Editing an antibody Fv against an excisionase-family protein

The target was an excisionase-family DNA binding domain protein from Caldicellulosiruptor, with the sequence: MENKKAYTVQEAAKLLSLGKTTIYELIWQNKLKHIKIGRKIIIPETAIQEFIVANTKTNKEWKEEEWNVSIKK

The starting Fv, numbered sequentially along each chain, was: VH: QVQLVQSGAEVKKPGASVKVSCKASGYTFTDHDMHWVRQAPGQRPEWMGWIGIADGKTKYSQKFQDRVNLTRDTSASTVFMELINLRFEDTAIYYCIRDFKGGPWGQGTLVTVSS VL: EIVLTQSPLSLPVTLGQPASISCRSSQDYENGDLALFLNWFQQRPGQSPRRLIYKASNRDSGVPDRFSGSGSGTDFTLRISRVEAEDIGVYYCMQSMQAPPTFGQGTRLEIK

Structure prediction before any mutation:
Amino acid sequence: MENKKAYTVQEAAKLLSLGKTTIYELIWQNKLKHIKIGRKIIIPETAIQEFIVANTKTNKEWKEEEWNVSIKK
Amino acid sequence: QVQLVQSGAEVKKPGASVKVSCKASGYTFTDHDMHWVRQAPGQRPEWMGWIGIADGKTKYSQKFQDRVNLTRDTSASTVFMELINLRFEDTAIYYCIRDFKGGPWGQGTLVTVSS
Amino acid sequence: EIVLTQSPLSLPVTLGQPASISCRSSQDYENGDLALFLNWFQQRPGQSPRRLIYKASNRDSGVPDRFSGSGSGTDFTLRISRVEAEDIGVYYCMQSMQAPPTFGQGTRLEIK
């Protein structure tokens, strides 16, 4: 566990409970960092952690987003 | 229903610029991204670029990166493709496409470059 | 960049007969995920392309079951079991696995 620093697309998909297609879409959109060496894609553990942090919302953050949409109206 | 409605056909001289609009409806505009593809007469479609609607980030084909600019107006649910320094070879139908997923392409905008 | 090569480029067929179109990719990732992003499009005369098949073998909504896709690795096939007059047009394979997305040269389907 602690020695694994990098993952394949399939491994990252399993870790995040997402499909492989979704991993590729996130990479395209620059929402998930990656390393490409020739025909190989590697996803560093730090990229997975940064993705989780960036996309984790609390009830407080969720409420603020709803409020901002309402105010804009 | 998802709909992408593009601006009308244009006739331009070499060296001019063109700006094609693509107005989206039937979905949350900022939840999806937009590709642009062109198709010259009798040729295969050719990818020009992509714009992330939420953040405005872009990716461009190396062929077009010095001449194409993609922008969006989120308040109008509209994407714009500008191509500068037009050449005869730029005569093509230009399409906007949501995410390369299923659903309709824009109806296409014919840009004709003639002297 | 990934090059897609279609065969044949022109395909005259008799109505009611089968048709088969090949698409070969110049490369794939080592993990073999190209099939997840291999699409087939139909372009009828005067129209924008319409997606028929995604993920190499899944028919899009509203696509008749006479259309089927198959293949893996770098070799893919679109089949029409019985060609109808409405099938006239140009067929493209397309990959959206990596930038730039690319299309094959197209196969023009014509009725003899």
């Amino acid at each position: 566990m602690e020695n694994k620093k990098a993952y394949t697309v399939q491994e990252a998909a399993k870790l995040l409970s997402l499909g492989k297609t979704t991993i590729y879409e996130l990479i395209w959109q620059n929402k998930l960092k990656h390393i490409k060496i020739g025909r190989k894609i590697i996803i560093p553990e730090t990229a997975i952690q940064e993705f989780i942090v960036a996309n984790t919302k609390t009830n407080k953050e969720w409420k603020e987003e709803e409020w901002n949409v309402s105010i804009k109206k | 229903q998802v709909q992408l409605v593009q601006s009308g056909a244009e006739v331009k001289k070499p060296g001019a610029s063109v700006k094609v609009s693509c107005k989206a409806s039937g979905y949350t505009f900022t939840d999806h991204d937009m590709h642009w593809v062109r198709q010259a007469p009798g040729q295969r479609p050719e990818w020009m670029g992509w714009i992330g609607i939420a953040d405005g980030k872009t990716k461009y084909s190396q062929k077009f990166q010095d001449r194409v600019n993609l922008t969006r107006d989120t308040s109008a649910s509209t994407v714009f493709m500008e191509l500068i320094n037009l050449r005869f070879e730029d005569t093509a139908i230009y399409y906007c496409i949501r995410d390369f997923k299923g659903g309709p392409w824009g109806q296409g905008t014919l840009v004709t470059v003639s002297s | 960049e990934i090059v897609l090569t279609q065969s044949p480029l022109s395909l005259p067929v008799t109505l009611g007969q089968p048709a088969s179109i090949s698409c070969r990719s110049s490369q794939d990732y080592e993990n073999g995920d190209l099939a997840l992003f291999l699409n087939w499009f139909q372009q009828r005369p005067g129209q924008s392309p319409r997606r028929l098949i995604y993920k190499a073998s899944n028919r899009d909504s509203g696509v008749p079951d006479r259309f089927s896709g198959s293949g893996s690795g770098t070799d893919f096939t679109l089949r029409i079991s019985r060609v109808e007059a409405e099938d006239i047009g140009v067929y493209y394979c397309m990959q959206s696995m990596q930038a730039p997305p690319t299309f094959g040269q197209g196969t023009r389907l014509e009725i003899k």

All structures and binding effects here are model predictions, and experiments might show something different.

The first trial made light-chain Asn31Glu + Gln98Glu. Asn31, in CDR-L1, had hydrogen-bonded to target Tyr24, and Gln98, in CDR-L3, to target Lys36. The modelled interface improved, and both edits entered the parent sequence. Glu31 hydrogen-bonded to target Thr8 and the backbone of Val9 and Gln10, and formed a salt bridge with target Lys20. Glu98 formed another with target Lys36. Carboxylates probably suited these lysines and the exposed backbone amides at the start of a helix, though neither edit was tested alone.

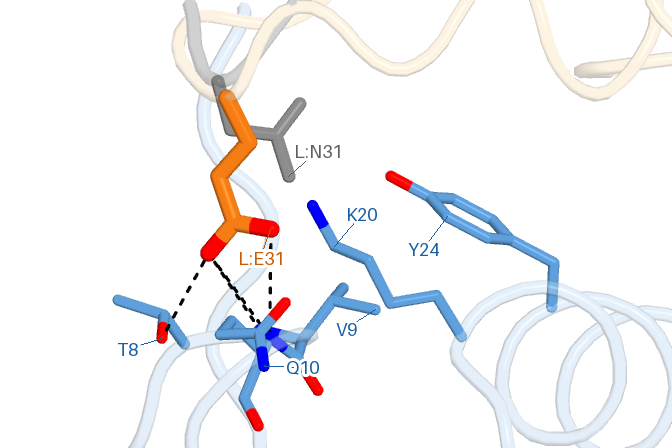
Light-chain Asn31Glu, with the old side chain gray, the new one orange, and target Thr8, Val9, Gln10, Lys20 and Tyr24 blue. Only one of the repeated predictions is pictured each time, with dashes for its possible hydrogen bonds; a bond that most other predictions lack is treated as absent in the text.

Heavy-chain Trp50Tyr + light-chain Gln27Tyr + Asp33Leu came next. Trp50, in CDR-H2, had rested against target Trp28 and Gln29. In CDR-L1, Gln27 had grazed target Arg39, while Asp33 had made a salt bridge with target Lys20 and a hydrogen bond to Tyr24. The variant was predicted to bind far worse and could not be placed reliably on the target. Leucine can make neither of Asp33's polar bonds, a plausible cause, but the smaller ring at heavy-chain 50 could also have mattered.

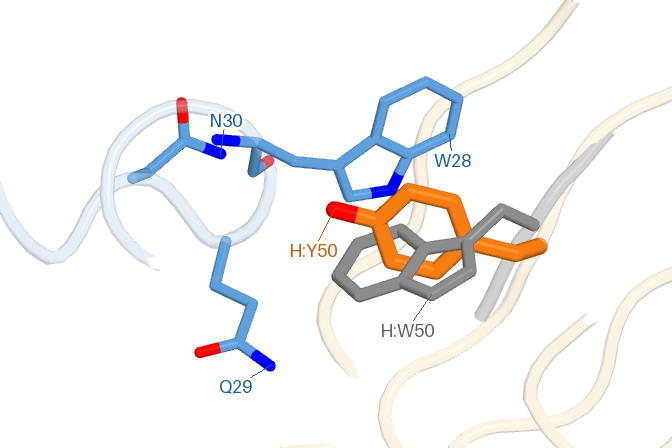
Heavy-chain Trp50Tyr, laid onto the parent's pose, with target Trp28, Gln29 and Asn30.

The third trial combined light-chain Glu30Asp + Glu98Gln + Ala99Leu. Glu30 had shared a backbone hydrogen bond with target Arg39 and lain against Arg39 and Lys40. Glu98 had paired with target Lys36, and Ala99 had touched target Trp28. The modelled interaction got much weaker, leaving no trustworthy binding geometry. Shorter reach at 30, lost charge at 98 and crowding at 99 were all possible reasons.

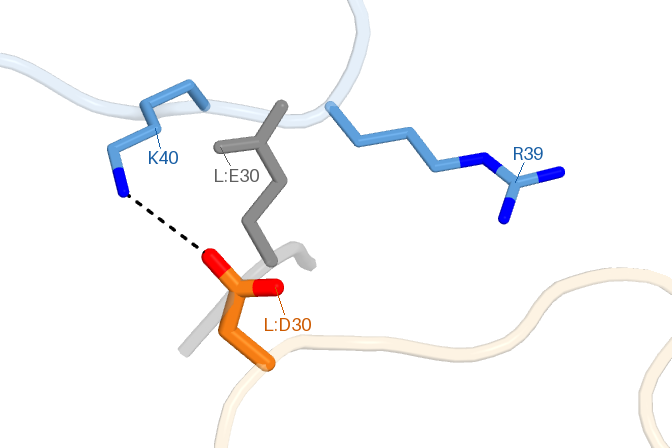
Light-chain Glu30Asp with target Arg39 and Lys40.

Light-chain Pro101Ile was tried alone, at a CDR-L3 position where proline had contacted target Trp28. This design was expected to be a stronger binder and became the parent sequence. Isoleucine met the same tryptophan, so the gain involved no new partner. Its branched hydrocarbon side chain may have fitted the indole ring more closely, or removing proline may have relaxed the loop.

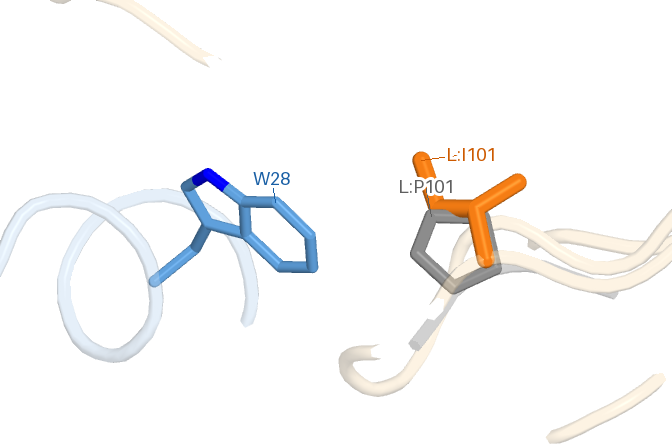
Light-chain Pro101Ile with target Trp28.

Light-chain Phe37Leu changed a CDR-L1 residue that had lain across target Thr21 and Tyr24. The modelled interface deteriorated. Leu37 still reached Tyr24 but lost Thr21, and a new salt bridge between light-chain Glu30 and target Lys40 did not compensate. The broad aromatic ring probably covered this stretch of helix better.

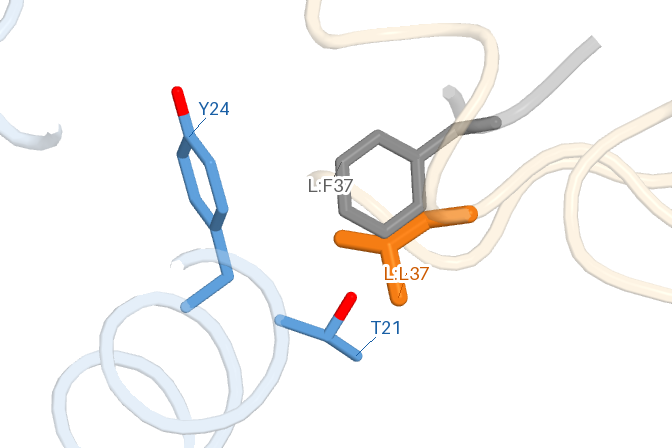
Light-chain Phe37Leu with target Thr21 and Tyr24.

The sixth trial made heavy-chain Lys101Trp + light-chain Phe37Leu + Ala99Gly. Lys101, in CDR-H3, had formed a salt bridge with target Glu25, while Phe37 had covered target Thr21 and Tyr24 and Ala99 had met Trp28. Predicted binding was far worse. Trp101 found no lasting partner, Leu37 touched only Tyr24, and Gly99 hardly reached Trp28. Heavy-chain Phe100 and light-chain Lys55 picked up target Glu25 and Thr21, respectively, but apparently could not offset the combined losses.

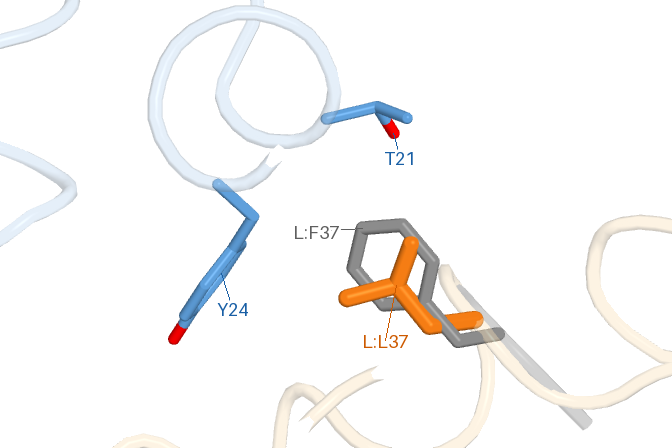
Light-chain Phe37Leu with target Thr21 and Tyr24.

Light-chain Asp28Arg + Asp33Trp replaced two CDR-L1 acids. Asp28 had made a backbone hydrogen bond with target Arg39, and Asp33 had bonded to target Lys20 and Tyr24. The variant was expected to be a much weaker binder, and its position on the target was uncertain. Arginine may have been repelled by target Arg39, while tryptophan added bulk and could not pair with Lys20. Both substitutions tried at light-chain 33 thus accompanied large losses, though always alongside other edits.

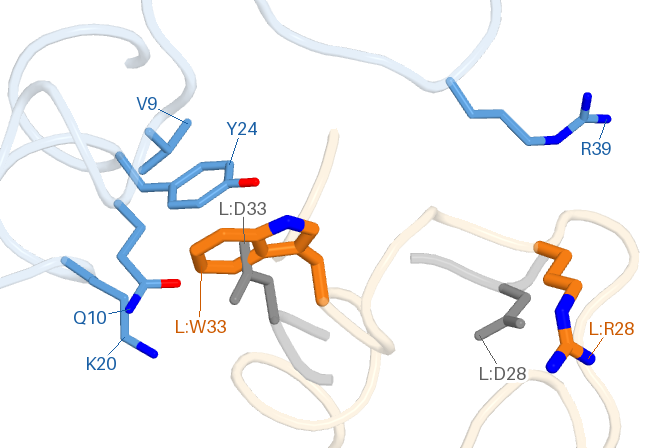
Light-chain Asp28Arg + Asp33Trp with target Val9, Gln10, Lys20, Tyr24 and Arg39.

The eighth trial made light-chain Tyr29Asn + Phe37Leu + Ala56Gly. Tyr29, in CDR-L1, had leaned on target Arg39, Phe37 had spanned target Thr21 and Tyr24, and Ala56, in CDR-L2, had made no persistent contact. The modelled interaction got weaker. Asn29 gained a hydrogen bond to target Tyr24, but Leu37 again lost Thr21, and light-chain Gln27 lost a hydrogen bond to target Arg39. Gly56 stayed clear of the target. Phe37Leu, already unfavorable alone, could have accounted for the decline.

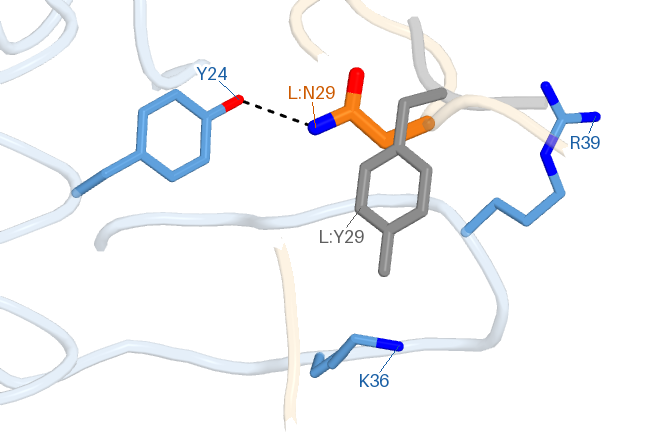
Light-chain Tyr29Asn with target Tyr24, Lys36 and Arg39.

Heavy-chain Lys101Trp + light-chain Tyr29Asn + Phe37Leu altered the residues that had engaged target Glu25, Arg39, and Thr21 with Tyr24, respectively. Predicted binding was about the same, and the parent sequence was kept. Trp101 made no stable contact, Leu37 reached only Tyr24, and Asn29 again hydrogen-bonded to Tyr24. This variant differed from the sixth only in having Asn29 and retaining Ala99, so one or both presumably helped. The result also suggested that the salt bridge to target Glu25 was dispensable.

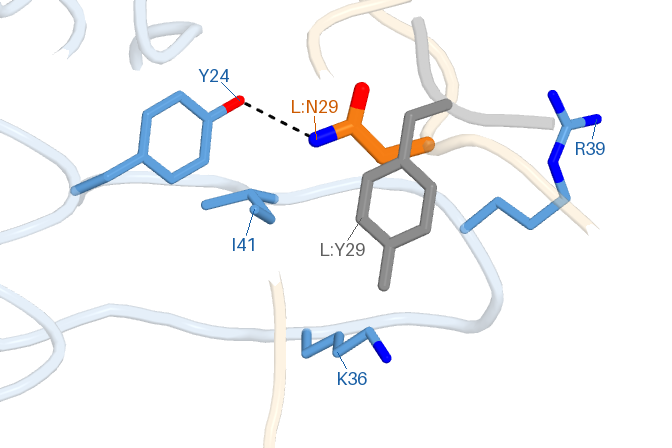
Light-chain Tyr29Asn with target Tyr24, Lys36, Arg39 and Ile41.

The tenth trial made light-chain Gln27Asp + Tyr29Asp + Leu36Gln, all in CDR-L1. Gln27 had hydrogen-bonded to target Arg39, Tyr29 had rested against that arginine, and Leu36 had lain along target Lys20. The modelled interface deteriorated sharply. Asp27 formed a salt bridge with Arg39 and Gln36 hydrogen-bonded to target Thr21, but Asp29 engaged nothing consistently. New polar bonds apparently did not repay the lost packing, and more negative charge may have strained an already acidic loop.

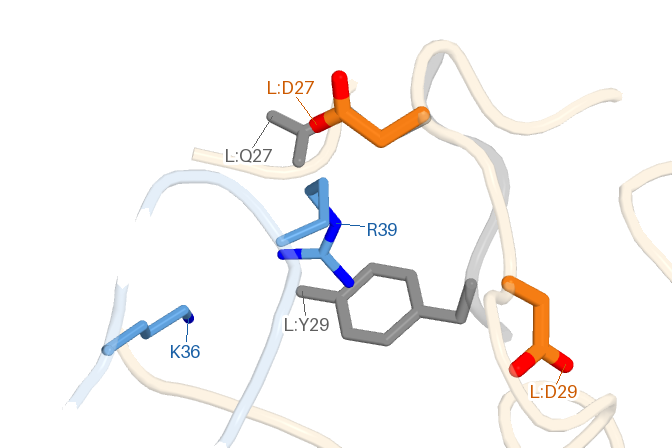
Light-chain Gln27Asp + Tyr29Asp with target Lys36 and Arg39.

Heavy-chain Lys101Ser + light-chain Ala99Leu followed. Lys101 had paired with target Glu25, and Ala99 had sat against target Trp28. The design was predicted to bind much worse. Ser101 made no lasting contact. Leu99 touched Trp28, but heavy-chain Trp47 and light-chain Ile101 both lost hold of that ring, and light-chain Glu30 left target Lys40. Leucine probably crowded the tryptophan's pocket, consistent with the third trial, although its effect was not isolated.

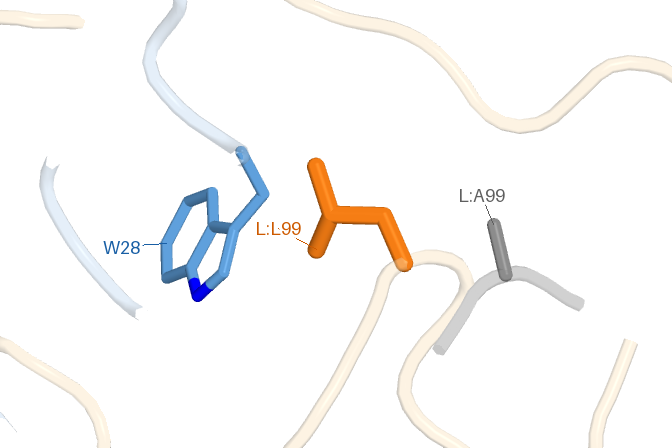
Light-chain Ala99Leu with target Trp28.

The twelfth trial made heavy-chain Lys57Ser + light-chain Tyr29Asn + Ala99Gly. Lys57, in CDR-H2, had only brushed target Gln29 and Asn30, Tyr29 had contacted target Arg39, and Ala99 had touched Trp28. The modelled interaction got stronger, and all three edits joined the parent sequence. Asn29 hydrogen-bonded to target Tyr24, while light-chain Glu31 and Leu36 gained packing with target Thr8 and Thr21, respectively. Ser57 had no regular partner, and Gly99 only skimmed Trp28. CDR-L1 may have settled more closely against the target, but the credit could not be divided, and Asn29 and Gly99 had each appeared in poorer variants.

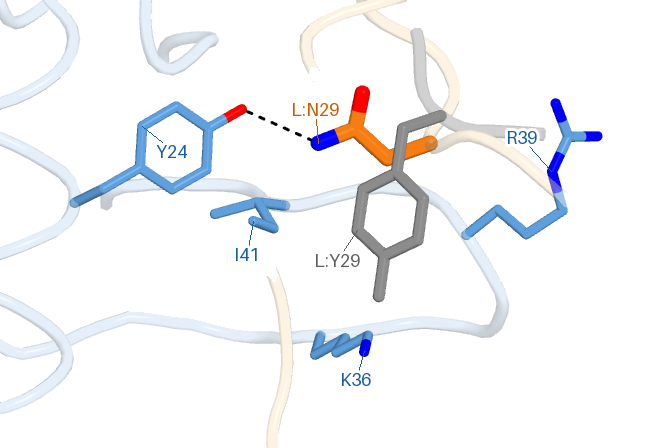
Light-chain Tyr29Asn with target Tyr24, Lys36, Arg39 and Ile41.

Heavy-chain Asp33Ser changed a CDR-H1 residue that had hydrogen-bonded to target Gln29. The modelled interface was essentially unchanged in quality, and the edit was not carried forward. Serine made no sustained contact, so the original bond probably contributed little.

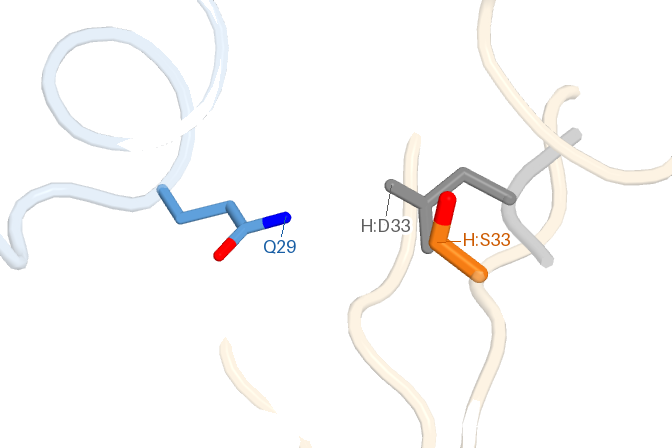
Heavy-chain Asp33Ser with target Gln29.

The fourteenth trial combined light-chain Asn29Leu + Glu31Asp + Ile101Ser. Asn29 had bonded to target Tyr24, Glu31 had linked target Lys20 with the backbone of Val9 and Gln10, and Ile101 had pressed against target Trp28. A far weaker binder was expected, and no dependable arrangement of the complex emerged. Leucine lacked the hydrogen-bonding amide, aspartate may have been too short for Glu31's partners, and serine offered little nonpolar surface. Any of these could have contributed.

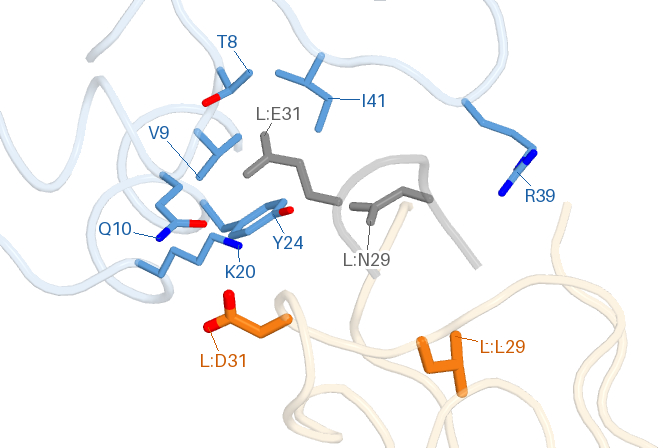
Light-chain Asn29Leu + Glu31Asp, laid onto the parent's pose, with target Thr8, Val9, Gln10, Lys20, Tyr24, Arg39 and Ile41.

Light-chain Glu31Asn + Glu98Gln + Ile101His came next. Glu31 had engaged target Thr8, Val9, Gln10 and Lys20, Glu98 had paired with target Lys36, and Ile101 had contacted Trp28. The modelled interaction became much weaker. Asn31 returned to target Tyr24, Gln98 only grazed Trp28, and His101 stayed against that ring. Light-chain Glu30 also lost its backbone bond to target Arg39, and Leu36 lost target Thr21. Undoing the first trial's salt bridges was a likely cause, although the more polar histidine may have added to the loss.

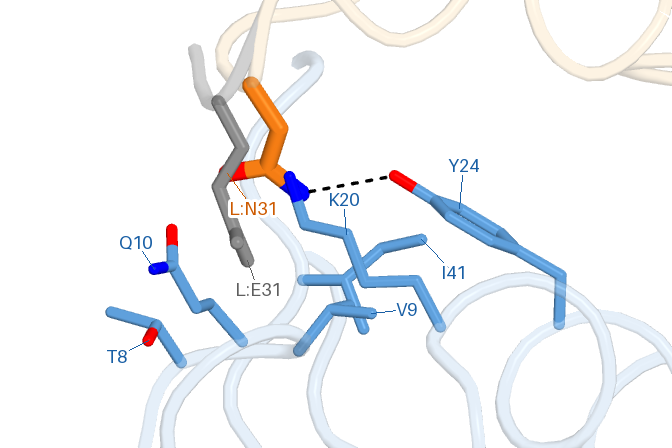
Light-chain Glu31Asn with target Thr8, Val9, Gln10, Lys20, Tyr24 and Ile41.

The sixteenth trial made light-chain Leu36Ile + Phe37Leu. Leu36 had touched target Lys20 and Thr21, and Phe37 target Thr21 and Tyr24. The variant was predicted to bind worse. Ile36 kept its partners and added Tyr24, and light-chain Lys55 reached Thr21, but Leu37 once more lost that threonine. Neighboring contacts again seemed unable to replace the phenyl ring.

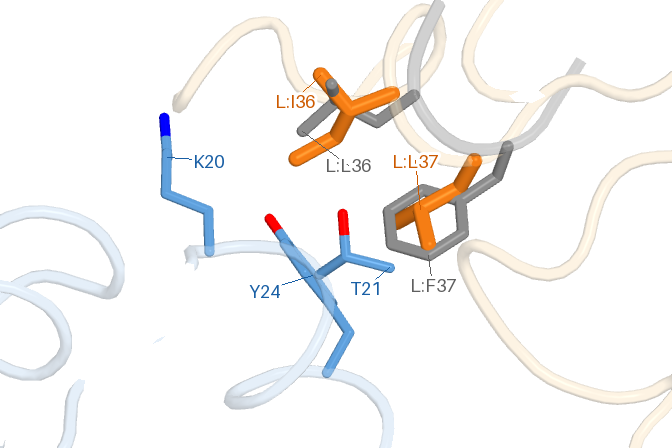
Light-chain Leu36Ile + Phe37Leu with target Lys20, Thr21 and Tyr24.

The best design overall came from the twelfth trial and carried heavy-chain Lys57Ser + light-chain Tyr29Asn + Asn31Glu + Gln98Glu + Ala99Gly + Pro101Ile. It was predicted to bind far better than the starting Fv, with a confidently modelled interface. Its sequence was: VH: QVQLVQSGAEVKKPGASVKVSCKASGYTFTDHDMHWVRQAPGQRPEWMGWIGIADGSTKYSQKFQDRVNLTRDTSASTVFMELINLRFEDTAIYYCIRDFKGGPWGQGTLVTVSS VL: EIVLTQSPLSLPVTLGQPASISCRSSQDNEEGDLALFLNWFQQRPGQSPRRLIYKASNRDSGVPDRFSGSGSGTDFTLRISRVEAEDIGVYYCMQSMEGPITFGQGTRLEIK

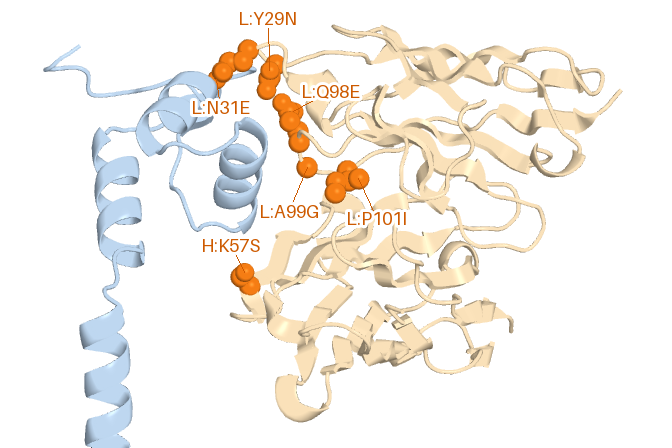
The whole final complex, with the target pale blue, the binder pale orange, and side chains that differ from the start as orange spheres.

The predictions favored a largely nonpolar pocket for target Trp28, built from heavy-chain His35, Trp47, Trp50 and Lys59 and light-chain Ile101, with a small residue at light-chain 99. On the same target helix, they favored light-chain Phe37 over Thr21 and Tyr24, Leu36 beside Lys20 and Thr21, and Asn29 as a hydrogen-bond partner for Tyr24. The target's lysines were best matched by well-placed acids: light-chain Glu31 and Asp33 at Lys20, and Glu98 at Lys36. Glu31 also reached the helix backbone at target Val9 and Gln10, while light-chain Asp28 and Glu30 held target Arg39 through backbone hydrogen bonds. The heavy-chain bonds to target Glu25 and Gln29 appeared to matter less.

The clearest change to avoid was leucine at light-chain 37. On the less direct evidence of combined edits, the predictions also disfavored leucine at light-chain 99, polar residues at light-chain 101, shortening or neutralizing the interface acids of the light chain, and loading CDR-L1 with further aspartates.